The starting design is a 63-residue helical minibinder against a DUF4406 domain-containing protein from Bacteroidales. All structures and binding effects here are computed predictions, not laboratory measurements.

Target: MRVYISGKITGLPFDEVENNFNAAQMRLEEEGFAVVNPLDNGMPPGGKWIEHMKADIKLLMECDTIYLLNNWKHSEGAIIERYLAISLGYDVIEQIK

Starting binder: DPEERRERKALIAEAAERIFDLAEDGSPEERRAAIRLFREIAETPDLEELKRRVEEIEERRRR

Predicted structure:
Amino acid sequence: MRVYISGKITGLPFDEVENNFNAAQMRLEEEGFAVVNPLDNGMPPGGKWIEHMKADIKLLMECDTIYLLNNWKHSEGAIIERYLAISLGYDVIEQIK
Amino acid sequence: DPEERRERKALIAEAAERIFDLAEDGSPEERRAAIRLFREIAETPDLEELKRRVEEIEERRRR
Repeated sequence: MRVYISGKITGLPFDEVENNFNAAQMRLEEEGFAVVNPLDNGMPPGGKWIEHMKADIKLLMECDTIYLLNNWKHSEGAIIERYLAISLGYDVIEQIK
Repeated sequence: DPEERRERKALIAEAAERIFDLAEDGSPEERRAAIRLFREIAETPDLEELKRRVEEIEERRRR
């Protein structure tokens, strides 16, 4: 069972993005999930949105579950990722808060 | 169907690569058009039709 973490990256301070995604990863791993964190996709910080989107969709396709950070509604990429996951029958987990 | 789902995922990832490459240097309008096209293709319910649509994009790109 592999979980993709989906949430806002563009427009937030870099350390806030890292905190949000890495904290989610730690919690999911604690619960026994294998986690795919898009911050580990090998792309340099500050790359084009399109390039990030392409890489992130490939990672999403390797999963069967999506974890939505609280800020997903404010991210065009996360909205697309959520839509794809739902269309493909993924389990959907939303961050509590 | 797990096999269909796996093949669909591979096709969707391939479609994303090709469609978003078209918008790489594009305006905001071109990006929105690429996103709209990608969602339309990803929403294709029939697996064989999805495969044909992705291959048509790939053929155009290879020229």

Two binder helices lie across a largely helical, hydrophobic target surface. On helix 1, K9 and I12 cover target M61 and L88, while F20 rests against target I50, M53 and K54. On helix 2, R31 and I35 meet target W49, and F38 covers target I57, I80 and L84. Each round mutates the template, meaning the best design so far.

## Round 1

Note on K9F, F20G and I35R: predicted binding goes down sharply. The variant has no reliable pose, so its contacts are unknown. Glycine removes the F20 ring and arginine puts a charge where I35 meets target W49 and I80, either of which could spoil hydrophobic packing.

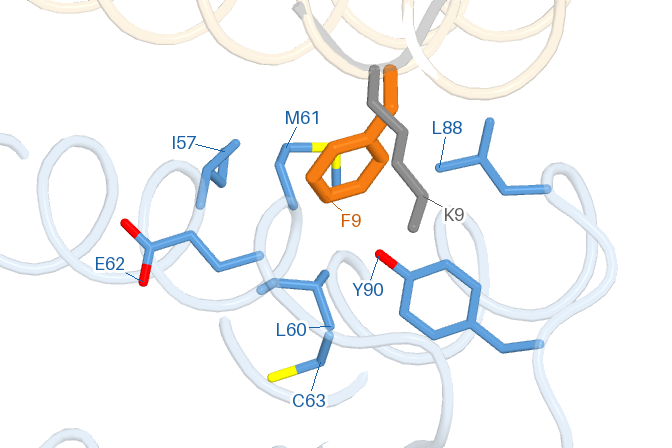
K9F overlaid on the template's pose near target M61, L88 and Y90, with the old side chain gray, the new one orange and target residues blue. The close-ups each come from a single predicted structure, whose polar contacts are dashed; the text counts only contacts that most of the models share.

## Round 2

The set K9M, F20M and I35M is worth a look, because it greatly impairs predicted binding. The same three interface positions change, and again no dependable pose emerges. Flexible methionine is nonpolar, so hydrophobicity alone seems insufficient at one or more of these sites.

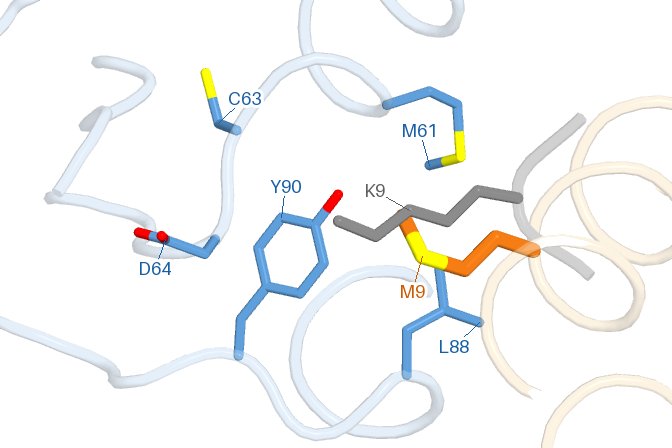
K9M beside target M61, L88 and Y90.

## Round 3

Computationally, the binder carrying I12F, F20I and R31Y binds very unfavorably compared with the template, and cannot be placed with confidence. A ring may crowd the spot I12 fills against target M61 and L88, isoleucine may underfill the F20 site, and tyrosine may fit poorly beside target W49.

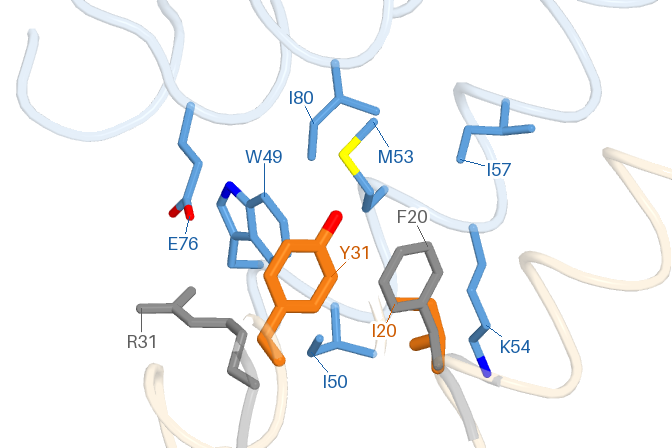
R31Y and F20I overlaid on the template's pose near target W49, I50 and M53.

## Round 4

With R5K, R8Y and R39Q, the binder may well bind less avidly, according to the prediction. On helix 1, Y8 keeps the contact with target L88, but K5 loses arginine's hydrogen bond to that residue's backbone. On helix 2, Q39 settles against target Y83. That gain may be outweighed, as binder I12 also leaves target L88 and binder E24 loses its backbone hydrogen bond to target K48. The starting design remains the template.

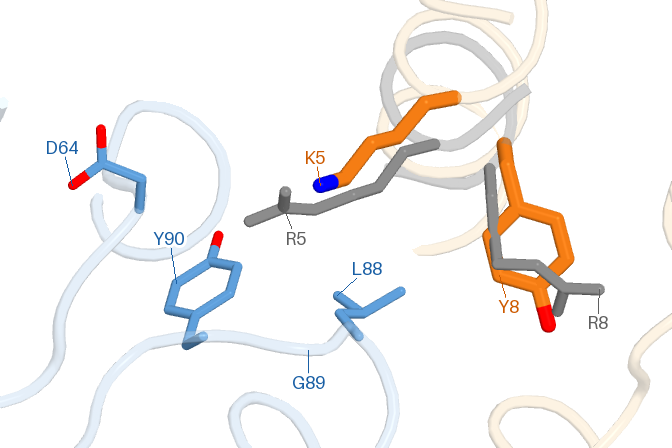
R5K and R8Y near target L88, G89 and Y90.

## Round 5

The combination of A10P and R18A in helix 1 with G26E in the following loop favors predicted binding. Positions 10 and 18 make no lasting target contact before or after. E26, however, lies against target K48, which glycine does not reach. An acidic side chain plausibly suits that lysine, though its effect is not isolated. All three mutations enter the template.

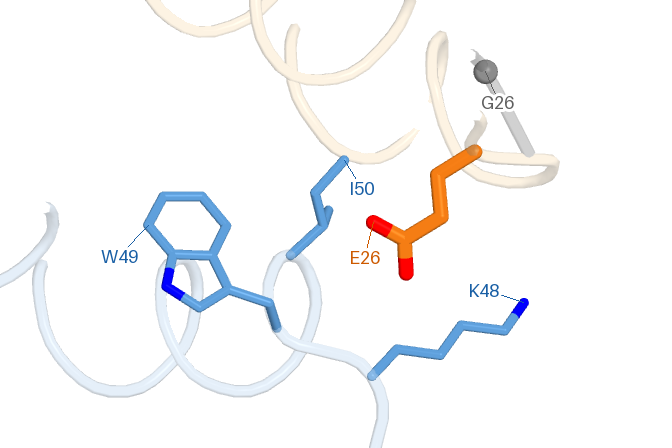
G26E beside target K48, W49 and I50.

## Round 6

Note on D25S, R32A and I35V: predicted binding goes up. Loop position 25 stays clear of the target. On helix 2, A32 grazes target E76, and V35 keeps target I80 while exchanging target W49 for E76. Smaller side chains may let the binder reseat: R8 gains a hydrogen bond to the target S87 backbone, and K9 moves its bond from the backbone of target C63 to that of M61. All three mutations carry forward.

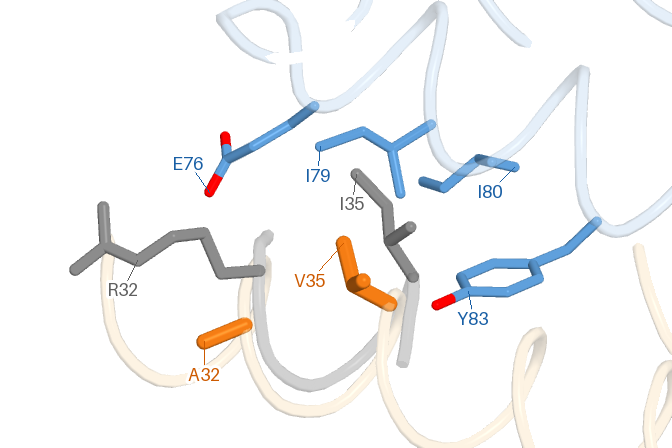
I35V and R32A near target E76 and I80, with the old binder overlaid on the new pose.

## Round 7

The set E17R, F38Y and R39K merits a look, because it severely impairs modelled binding. No trustworthy pose results. Charge reversal on helix 1 would break the E17 salt bridge to target K54, and Y38 brings a hydroxyl toward the nonpolar patch of target I80, Y83 and L84. Either could hurt, as could altering R39, which leans on target Y83.

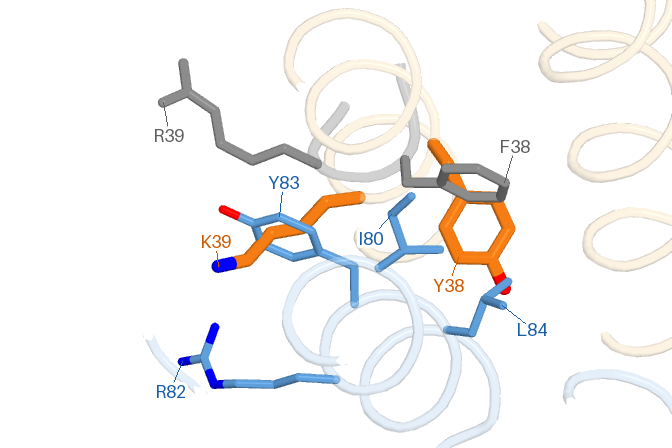
F38Y and R39K overlaid on the template's pose near target I80, Y83 and L84.

## Round 8

Computationally, the binder carrying E26G, V35I and A42V binds far less favorably than the template. By now E26 lies along target K48, W49 and I50 and hydrogen bonds to the backbone of the latter two; glycine gives all this up. I35 regains target W49, while V42 on helix 2 loses alanine's backbone hydrogen bond to target S87. Both ends of the interface appear to loosen.

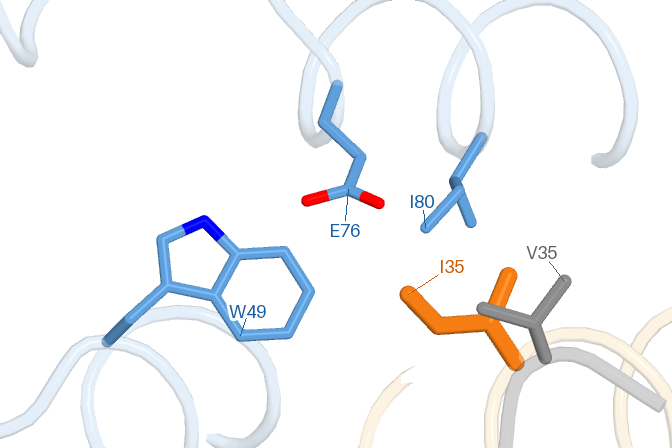
V35I near target W49, E76 and I80, with the old binder overlaid on the new pose.

## Round 9

With A13W, F20R and A42Q, the binder is expected to bind far less avidly, and its placement is uncertain. Template F20 nestles among target W49, I50, M53, I57 and I80, probably a costly place for a charge. The other mutations add bulk where alanines face target M61 and Y83.

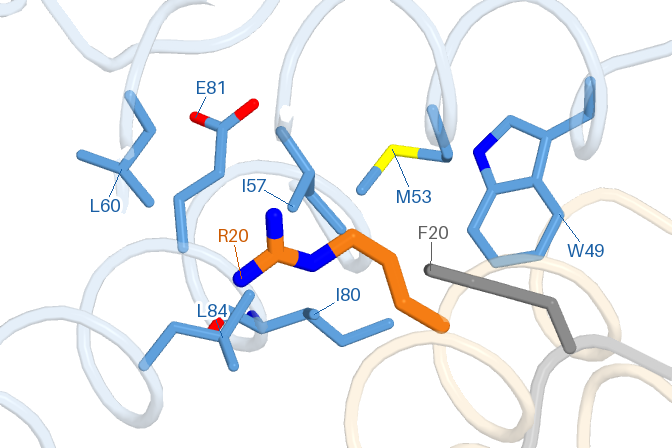
F20R overlaid on the template's pose near target W49, M53, I57 and I80.

## Round 10

Placing A13L, D21I and E26I within the binding region strongly disfavors predicted binding. L13 makes fuller contact with target M61, but I21 on helix 1 forfeits a salt bridge to target K54, and I26 only brushes the residues glutamate holds. The extra hydrophobic contact apparently cannot repay the lost polar bonds.

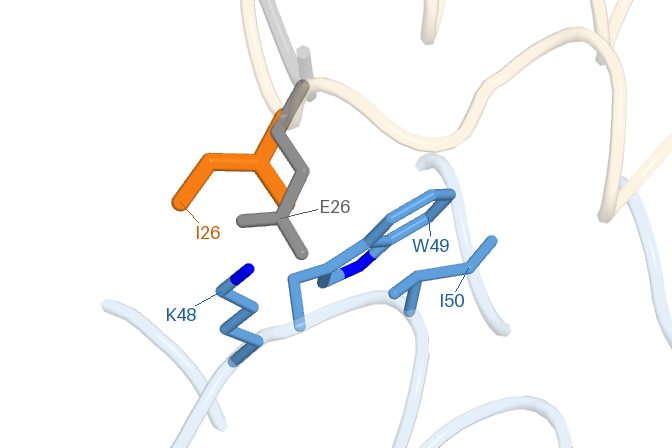
E26I beside target K48, W49 and I50.

## Round 11

Note on A23F, R31Y and I41Q: computed binding drops steeply, with no reliable pose. Template R31 rests on target W49 and forms a salt bridge with target E76, a pairing tyrosine cannot make. Binder A23 and I41 only skim target I50 and S87, respectively, but their replacements might disturb the binder's own packing.

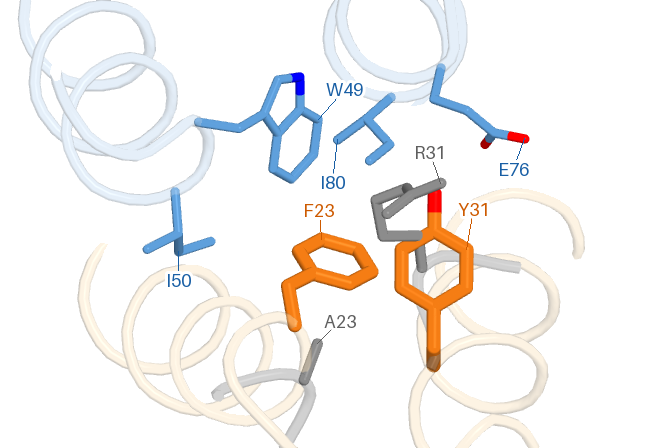
R31Y and A23F near target W49, I50 and E76.

## Round 12

The set I12V, E26Q and R31F deserves a look, because it badly impairs predicted binding. The pose is unresolved. The two substitutions near target W49 each remove a charge involved in polar bonds, while valine shortens the side chain resting on target S87 and L88. Any of these could contribute.

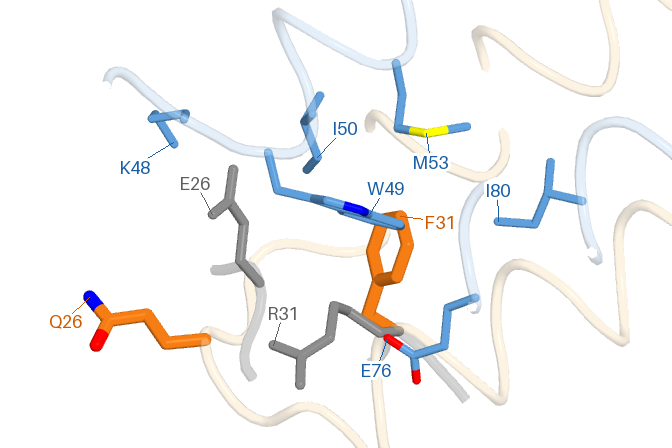
R31F and E26Q overlaid on the template's pose near target K48, W49 and E76.

## Round 13

Computationally, the binder carrying E17T, R31I and R39S compares very unfavorably with the template. I31 packs against target W49 and I50 but lacks the salt bridge to target E76, suggesting that packing alone is not enough here. T17 also loses the salt bridge to target K54, and S39 scarcely reaches target Y83.

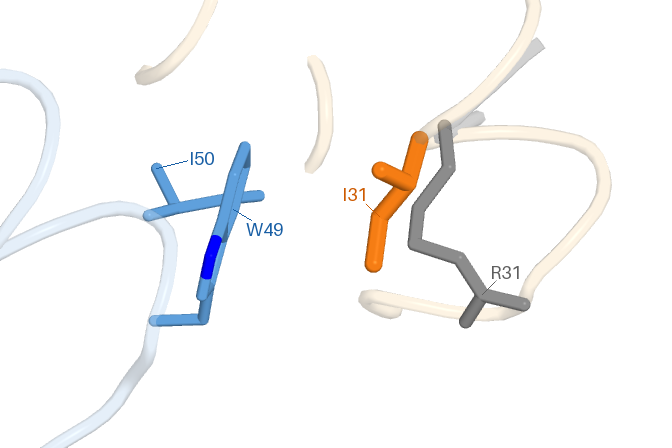
R31I near target W49 and I50, with the old binder overlaid on the new pose.

## Round 14

With E17D, E24A and R61A, the binder may well bind more avidly, by this prediction. D17 drops the salt bridge to target K54, loop residue A24 loses a backbone hydrogen bond to target K48, and binder position 61 on helix 3 stays off the interface. The contacts do not explain the gain. All three mutations join the template.

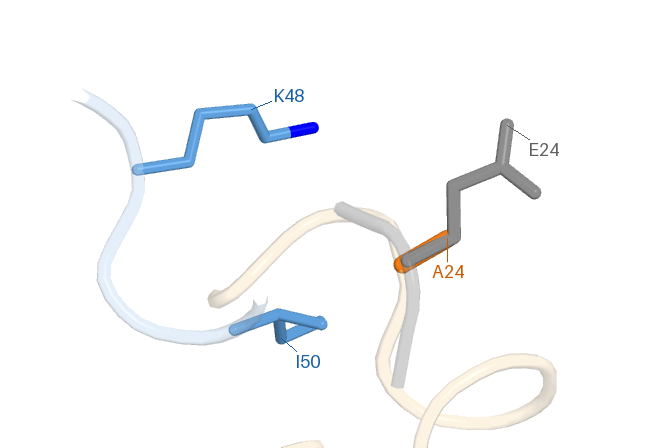
E24A beside target K48 and I50.

## Round 15

Introducing E4D in helix 1 with E30D and E40Q in helix 2 disfavors predicted binding. None of these positions holds a steady target contact before or after, so the interface offers no explanation. Aspartate's lower helix propensity might play a part.

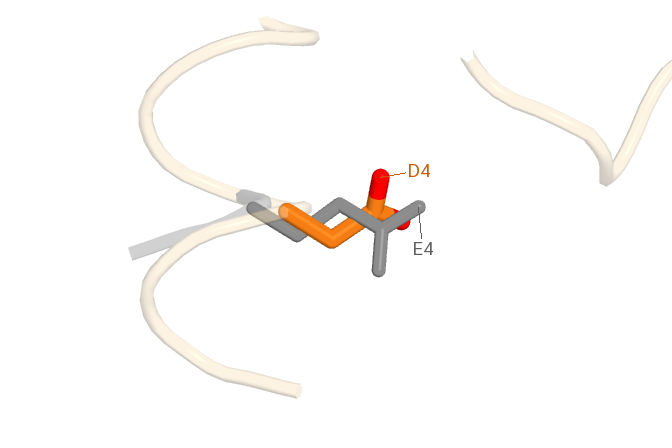
E4D, with no target residue close enough to draw.

## Round 16

Note on A16E, R31S and V35F: predicted binding falls a long way, leaving no credible pose. E16 would put a charge near hydrophobic target I57, serine cannot replace arginine's salt bridge, and phenylalanine may overfill the space valine occupies against target E76 and I80.

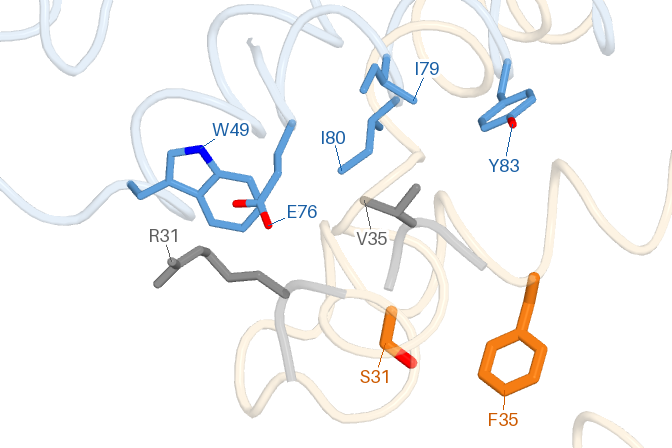
V35F and R31S overlaid on the template's pose near target W49, E76 and I80.

## Round 17

The set E26D, A32R and A42Y is worth a look, because it greatly weakens modelled binding. D26 keeps the charge but retains only the hydrogen bond to the target W49 backbone, suggesting that reach matters. R32 makes no lasting contact. Y42 packs against target Y83, L84 and S87, yet binder positions 8 and 42 both lose their hydrogen bonds to target S87.

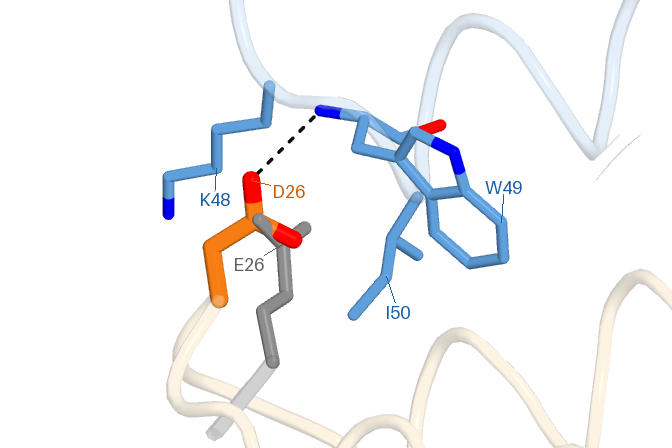
E26D beside target K48, W49 and I50.

## The resulting design

The best design is the template from round 14, predicted to bind far better than the start and modelled with a confident interface. It carries A10P, E17D, R18A, E24A, D25S, G26E, R32A, I35V and R61A.

Final binder: DPEERRERKPLIAEAADAIFDLAASESPEERAAAVRLFREIAETPDLEELKRRVEEIEERARR

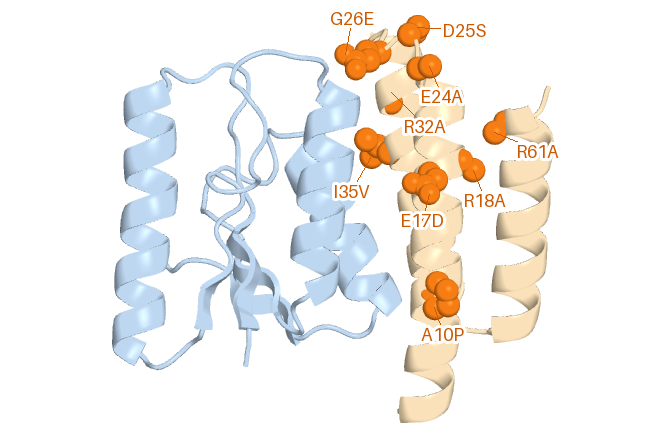
The final complex, with the target pale blue, the binder pale orange and side chains that differ from the start as orange spheres.

Because mutations always come in groups, the preferences at single positions are inferences. The predictions favor a hydrophobic center, with binder F20 against target W49, I50, M53 and I57, binder F38 against target I80, Y83 and L84, and binder I12 against target M61 and L88. They favor compact side chains on helix 2, with valine at 35 and alanine at 42, alongside R39 resting on target Y83.

Around this center they favor long, charged side chains: E26 reaching the backbone of target W49 and I50, R31 pairing with target E76, and R8 and K9 bonding to the backbone of target S87 and M61, respectively. Salt bridges to target K54 appear dispensable. The predictions argue against removing the F20 ring, shortening or neutralizing E26, replacing R31, adding bulk at 35 or 42, and bringing charge into the hydrophobic center.